Target, the YgjP-like metallopeptidase domain-containing protein from bacteria: MRKSKPKTKAALKTLINSWAQEIKVVPKQIRVQEMRNKWASCSTSGWISFSSDLLYKSRKFQDYVIIHELLHLKIPNHGKLFKSMMNAFCPNWERAEIIFNKNSPSNK

Starting design, a minibinder of 79 residues: MKLSDEQVKAVILPLAEILVEEARQQPDPKYSPKGQAKAVVPILTAGLLHKYRQNGITTDLTAEEVDDIFYQYIDELIN

Structure prediction before any mutation:
């Protein structure tokens, strides 16, 4: 499948759901909304929000933020397991992590 | 490129060791140690098979069979 970049909130939500299915996680609710100084956030109850500003970022950065946040539904810290899964789903993810960390506090 | 079952098992074992080590270091009181390690196995299977697909690697093992290999290693690692 060609990896085109979503151009609407609805298309971004479809991409997020596609990654959730691929990763084998089931968020309770996914929202795409304006979020300043954050790319995403996750509650302990399984609700996940993503910044609509992701629509203006590269597909690679979108994938990184989505995978990173979805994995936290089941893997709460950034240990060896989390990094192993990031390597598997999102190769070369560390470049995107630098951008991600500049704009958000840790969302542990 | 096609990996043998033995080659895939050689990749699974160190991942199972990481699962067990992380369960021991970060215990979740809602789970037994085996239960905690096993709870994330489907995600590891999905990640492994996703990586294989992205790299043109095939295997005769199904996702369910990869899960079962993880479960067997976890059982051996936690007595």
């Amino acid at each position: 499948m060609r990896k085109s970049k979503p151009k609407t909130k609805a298309a971004l939500k479809t991409l997020i759901n596609s990654w959730a299915q691929e990763i084998k996680v089931v968020p309770k609710q996914i929202r795409v909304q304006e979020m300043r100084n954050k790319w995403a956030s996750c509650s302990t109850s399984g609700w996940i929000s993503f910044s609509s500003d992701l629509l203006y970022k590269s597909r690679k950065f979108q994938d990184y933020v989505i995978i990173h946040e979805l994995l936290h539904l089941k893997i709460p810290n950034h240990g060896k397991l989390f990094k192993s899964m990031m390597n598997a789903f999102c190769p070369n993810w560390e470049r995107a992590e630098i951008i991600f960390n500049k704009n958000s506090p840790s969302n542990k | 490129m096609k990996l043998s079952d033995e080659q895939v098992k050689a990749v699974i074992l160190p991942l199972a060791e990481i699962l067990v080590e992380e369960a021991r270091q970060q215990p979740d009181p809602k789970y037994s140690p085996k239960g905690q390690a096993k709870a994330v196995v489907p995600i590891l299977t999905a990640g492994l098979l996703h990586k294989y697909r992205q790299n043109g690697i095939t295997t005769d093992l199904t996702a369910e069979e990869v899960d079962d290999i993880f479960y067997q290693y976890i059982d051996e690692l936690i007595n």

The site is a largely helical surface where the target's nonpolar W19, I23, L71, I75, L81, M85, A88 and F89 lie among charged residues such as E22, K74 and K80. From the binder's first helix, I18, L19 and E22 meet target L81, and this E22 hydrogen bonds to the backbone of target K80 and L81. From its second helix, I43 and L44 rest on target M85, K51 lies against target A88, and H50 and R53 make polar contacts with the target's own E22.

All structures and changes in binding described here come from computation, not experiment. Each variant is built on and compared with the best design so far, called the baseline.

## Variant 1

Together, I43W, G47W, H50L and R53H make the binder far less likely to bind, by the model. No reliable pose emerges. In the baseline, binder I43 sits against target V25, K74 and M85, and G47 grazes target A88 and F89, so tryptophans may crowd the interface. The other replacements remove the side chains that bond to target E22. These effects cannot be separated.

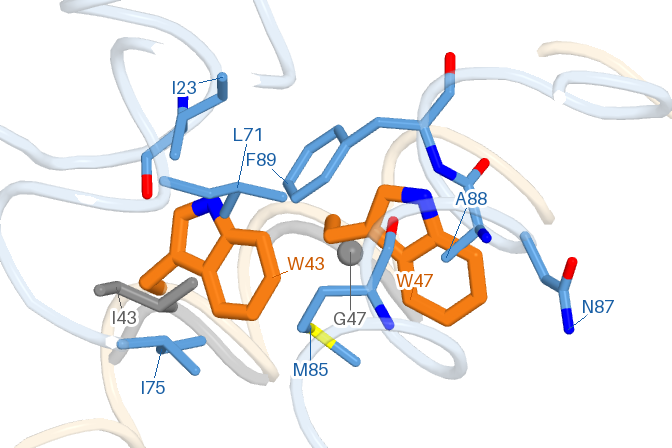
I43W and G47W laid onto the earlier pose near target I23, M85 and F89, with old side chains gray, new ones orange and target residues blue. Only one of the repeated predictions is pictured each time, with dashes for its possible hydrogen bonds; some don't hold up in repeat predictions, and the text doesn't count them.

## Variant 2

The replacement P27K is predicted to be beneficial. Neither proline nor lysine at this binder loop position keeps contact with the target, but binder V40 now meets target I75. Removing proline's backbone constraint may let the neighboring helix settle differently, though the contacts do not establish this. K27 joins the baseline.

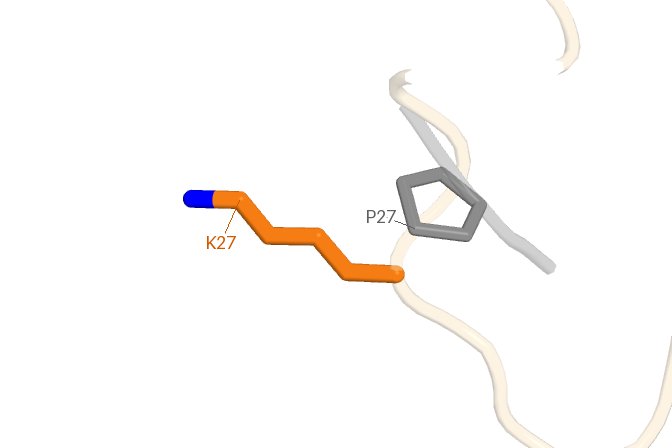
P27K, with the old binder laid onto the new pose and no target residue near enough to draw.

## Variant 3

I18T is predicted to be neutral. Threonine lies against target K80 and L81 just as isoleucine does, suggesting that a smaller, more polar branched side chain is enough here. The baseline keeps I18.

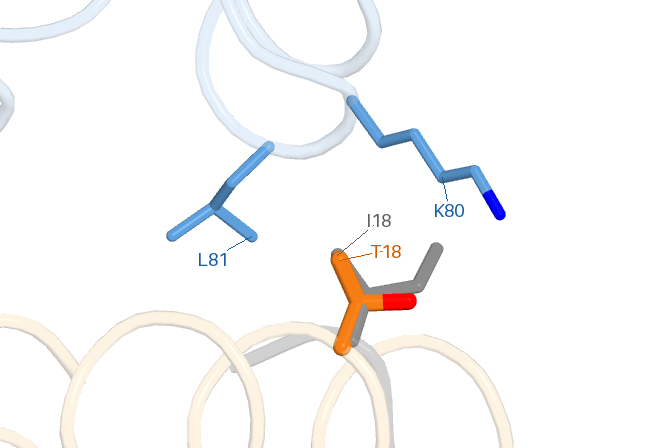
I18T beside target K80 and L81.

## Variant 4

With I18W, E22D, I43M and L44V, the modelled interface deteriorates sharply. Binder W18 extends to target S84, and M43 reaches target I23, L71 and I75. However, the shorter D22 loses the hydrogen bonding to the target backbone, and V44 keeps target M85 but lets go of L81. Shortening these side chains may cost more than the larger ones add. The set is discarded.

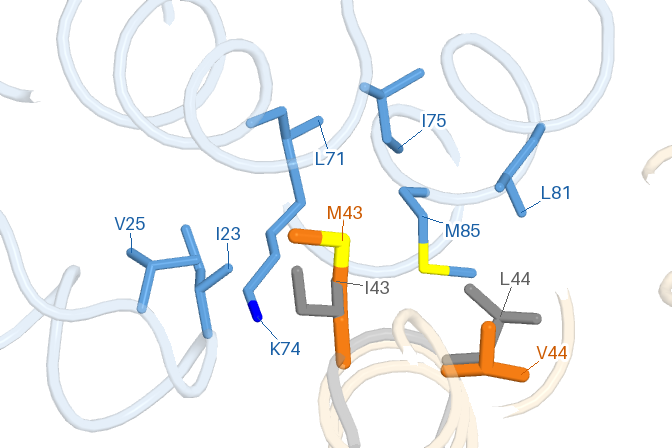
I43M and L44V among target I23, L71, I75, L81 and M85.

## Variant 5

Combining L19W, I43V, L44W and G47Y is expected to reduce affinity greatly. The model cannot place this binder with confidence. Large rings replace the binder leucines that cover target L81 and the glycine facing target M85, A88 and F89, while position 43 shrinks. Overcrowding is plausible, but no individual replacement can be blamed.

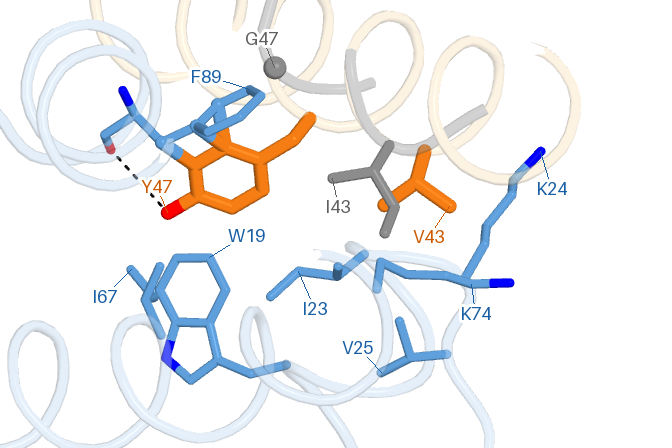
I43V and G47Y near target W19, I23, V25 and F89.

## Variant 6

K51Y leaves the predicted affinity about the same. Tyrosine takes over the lysine's contact with target A88. An alanine offers only a small nonpolar surface, which a ring or the carbon chain of a lysine can apparently cover equally well. The baseline retains K51.

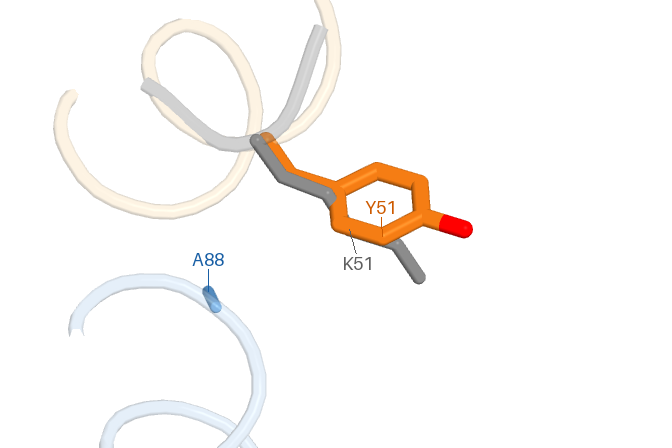
K51Y next to target A88.

## Variant 7

The single replacement L44E is predicted to be strongly deleterious. Binder L44 lies on target L81 and M85, and with glutamate there no dependable pose is found. The likely cause is that a carboxylate must give up its water against nonpolar side chains that offer nothing in return. Leucine stays.

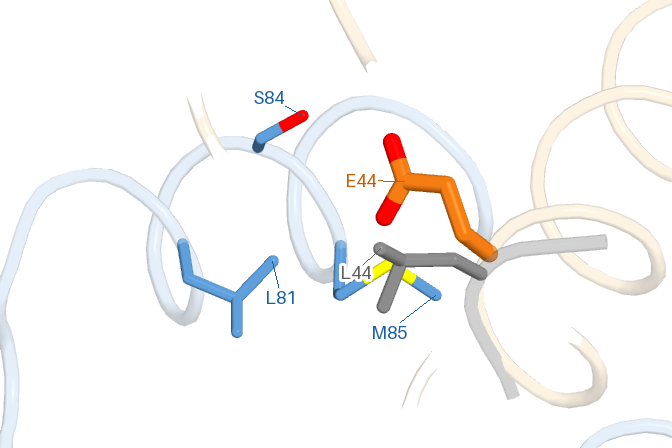
L44E facing target L81, S84 and M85.

## Variant 8

G35P, Q36M, V66I and Y71K together are expected to enhance affinity. Of these binder residues only M36 reaches the target, brushing K74, P76 and L81. Elsewhere, binder E22 gains contact with target G79, Y31 with target P76 and V40 with target K74, while binder L44 slips off target L81.

The binder seems to sit more closely against the target loop around P76, but the credit cannot be assigned to any one replacement. All four pass into the baseline.

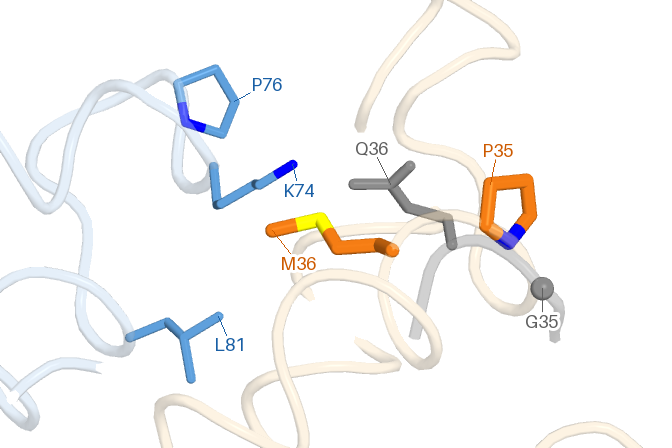
Q36M and G35P near target K74, P76 and L81.

## Variant 9

A binder carrying L19D, I43A, K51R and R53Q is much less likely to bind, by the model. D19 sets a charge against nonpolar target L81. A43 only skims the patch where isoleucine engages target I23, V25, K74 and M85. R51 holds target A88 more loosely, and Q53 gives up the salt bridge to target E22. Any of these could contribute, and none is kept.

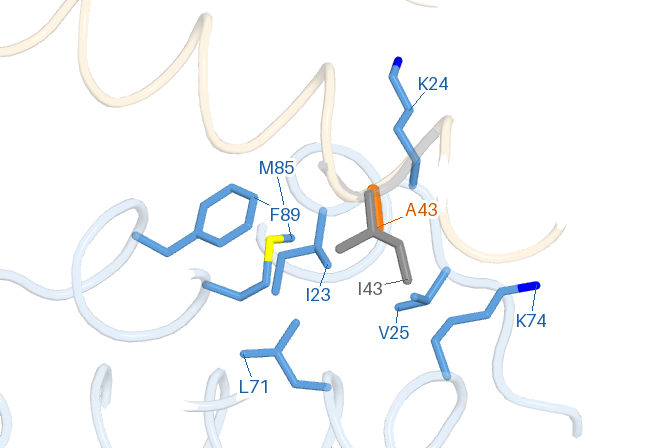
I43A amid target I23, V25, K74 and M85.

## Variant 10

On the current baseline, K51Y is predicted to make little difference. Tyrosine again covers target A88, while binder L44 regains target L81 and binder A46 loses target F89. The repeated result suggests that the charge at position 51 is dispensable. Lysine remains.

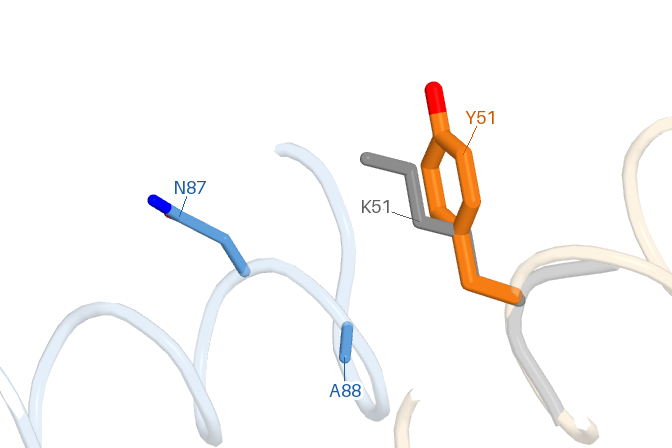
K51Y beside target N87 and A88.

## Variant 11

The set E22I, Y31I, M36V and P42A is expected to weaken binding severely. No trustworthy pose results. Isoleucine cannot supply the hydrogen bonding of binder E22, and position 31 loses the ring that rests on target P76. Binder M36 and P42 have only glancing contacts to lose. Disturbing several residues near the same target loop may be the problem, and the baseline stands.

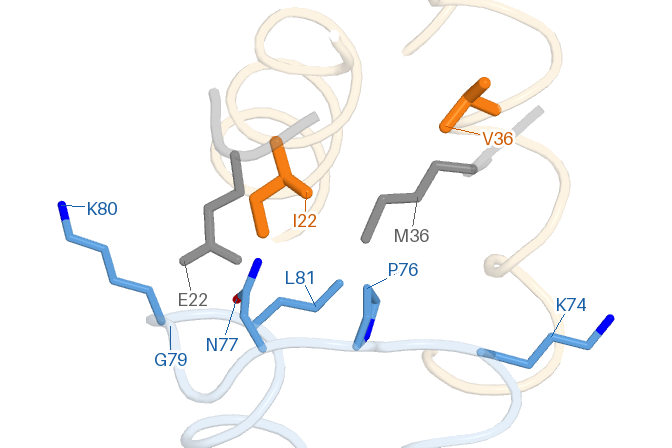
E22I and M36V along target K74, P76, G79, K80 and L81.

## Variant 12

The modelled interface deteriorates with L15F, L19V, P42L and I43L. Binder F15 presses more firmly on target S84 and M85, V19 keeps target L81, and L42 merely brushes target K24. L43 trades target V25 for L71 and I75, while binder V40 loses target K74 and I75. That loss may matter, since the replacements all preserve nonpolar character. They are set aside.

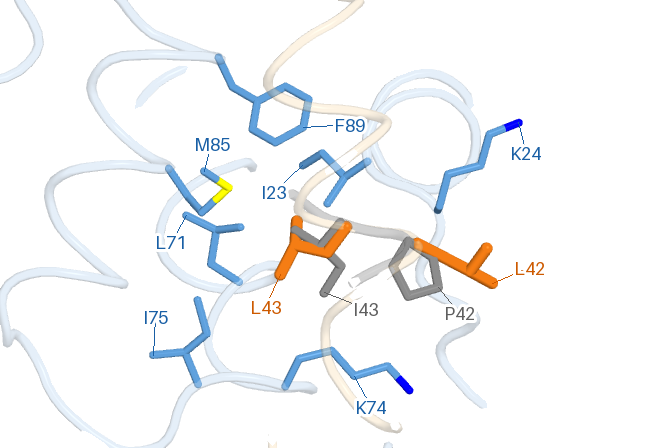
I43L and P42L near target I23, K24, L71, I75 and M85.

## Variant 13

A46D alone is predicted to be highly deleterious. Binder A46 nestles against target I23 and F89, whereas aspartate leaves both and forms a salt bridge with target K24. The new ion pair probably cannot repay the loss of close nonpolar packing and the cost of a charge beside that patch. Alanine is retained.

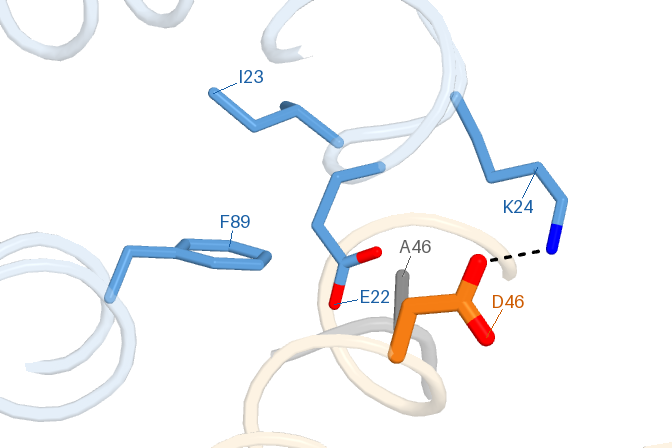
A46D among target E22, I23, K24 and F89.

## Variant 14

Y31F, G47A, K51E and R53P are jointly expected to reduce affinity. Binder F31 keeps target P76, E51 keeps target A88, and A47 settles on target F89. P53 forfeits the salt bridge to target E22 and may distort the binder's helix. Binder I43 and A46 also lose target I23, and V40 loses target K74. The individual effects are unresolved, and the baseline is unchanged.

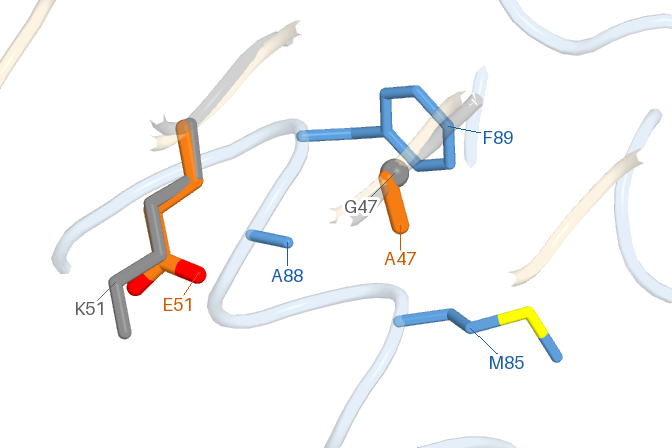
G47A and K51E near target M85, A88 and F89.

## Variant 15

Replacement Q26S has no clear effect on predicted binding. The binder's loop glutamine only grazes target P76 and N77, and serine makes no lasting contact. That peripheral touch seems to contribute little. Q26 stays in the baseline.

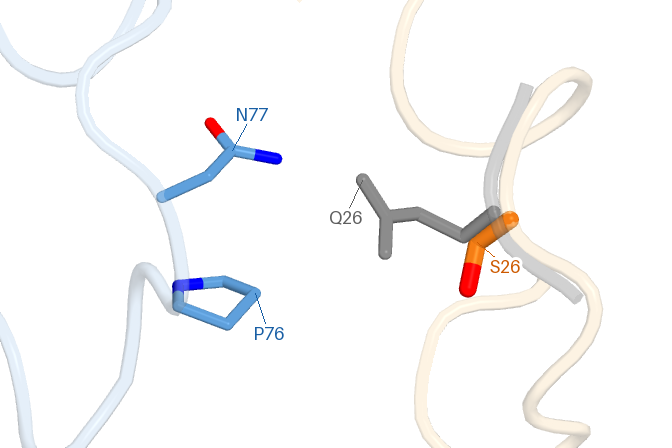
Q26S near target P76 and N77.

## Variant 16

V40A is expected to reduce affinity substantially. Valine lies against target K74 and I75, which alanine fails to reach. Binder L19, E22 and Y31 also lose contact with target L81, G79 and P76 respectively, although binder L44 regains target L81. Valine's branches thus appear to help seat this whole side of the interface, and it is kept.

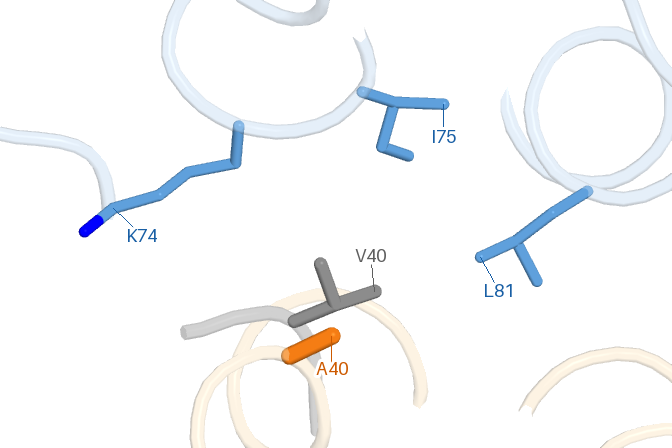
V40A facing target K74, I75 and L81.

## Variant 17

Taken together, I18T, E22F, Y31N and V40I are predicted to be neutral. Binder T18 keeps target K80 and L81, N31 leaves target P76, and I40 only brushes target K74 and L81. F22 gives up backbone hydrogen bonding but spreads over target I75, P76 and L81.

Its ring may compensate by covering surface that positions 31 and 40 vacate, so the glutamate is not indispensable in every setting. The baseline is not replaced.

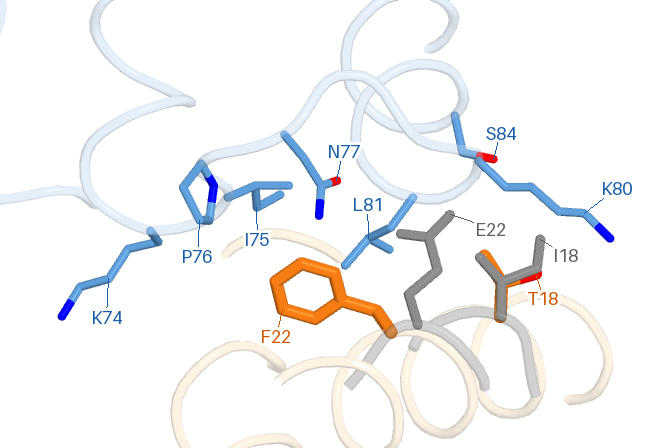
E22F and I18T near target I75, P76, K80 and L81.

## Variant 18

With L44K, the binder is far less likely to bind, by the model. The leucine's contact with target M85 gives way to a complex with no well-defined pose. Lysine fares like glutamate here, which suggests that this nonpolar spot rejects charge of either sign. L44 is retained.

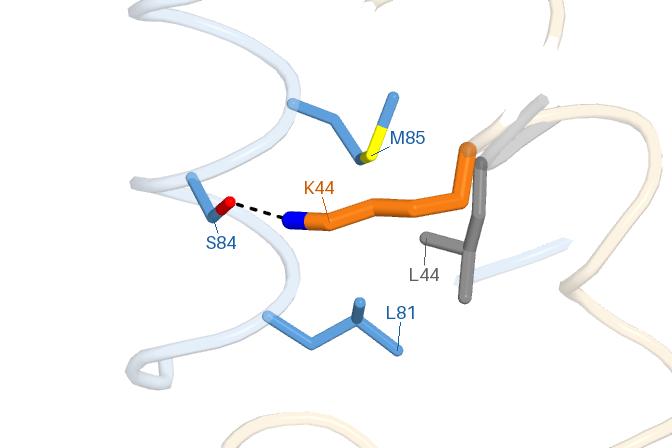
L44K facing target L81, S84 and M85.

## The resulting design

The best design is variant 8, which carries P27K, G35P, Q36M, V66I and Y71K. Its interface is modelled with confidence, and it is predicted to be far more likely to bind than the starting design.

Final sequence: MKLSDEQVKAVILPLAEILVEEARQQKDPKYSPKPMAKAVVPILTAGLLHKYRQNGITTDLTAEEIDDIFKQYIDELIN

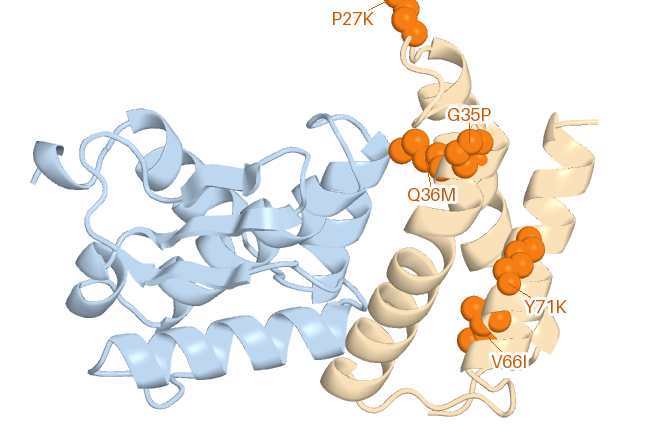
The whole final complex, with the target pale blue, the binder pale orange and side chains that differ from the start as orange spheres.

## What the target wants from a binder

The predictions favor a close-fitting nonpolar face on the binder's second helix. The clearest evidence comes from single replacements. Position 40 needs more than alanine to reach target K74 and I75, position 44 suits leucine against target M85, and position 46 suits alanine against target I23 and F89. Avoid charge at 44 and aspartate at 46, even though the latter gains a salt bridge.

Combined replacements give weaker support for keeping binder I43 in the central patch, L19 on target L81, glycine at 47, and H50 and R53 paired with target E22. Large rings at 43, 44 and 47 occur only in variants with much poorer predicted binding. Binder position 22 can use glutamate to hydrogen bond to the target backbone or, with accompanying changes, phenylalanine to cover target I75, P76 and L81.

Binder positions 18, 26 and 51 tolerate the single replacements tried. The predicted gains come from residues with little or no direct contact, so the models favor preserving the nonpolar face while adjusting the loop and helices that support it.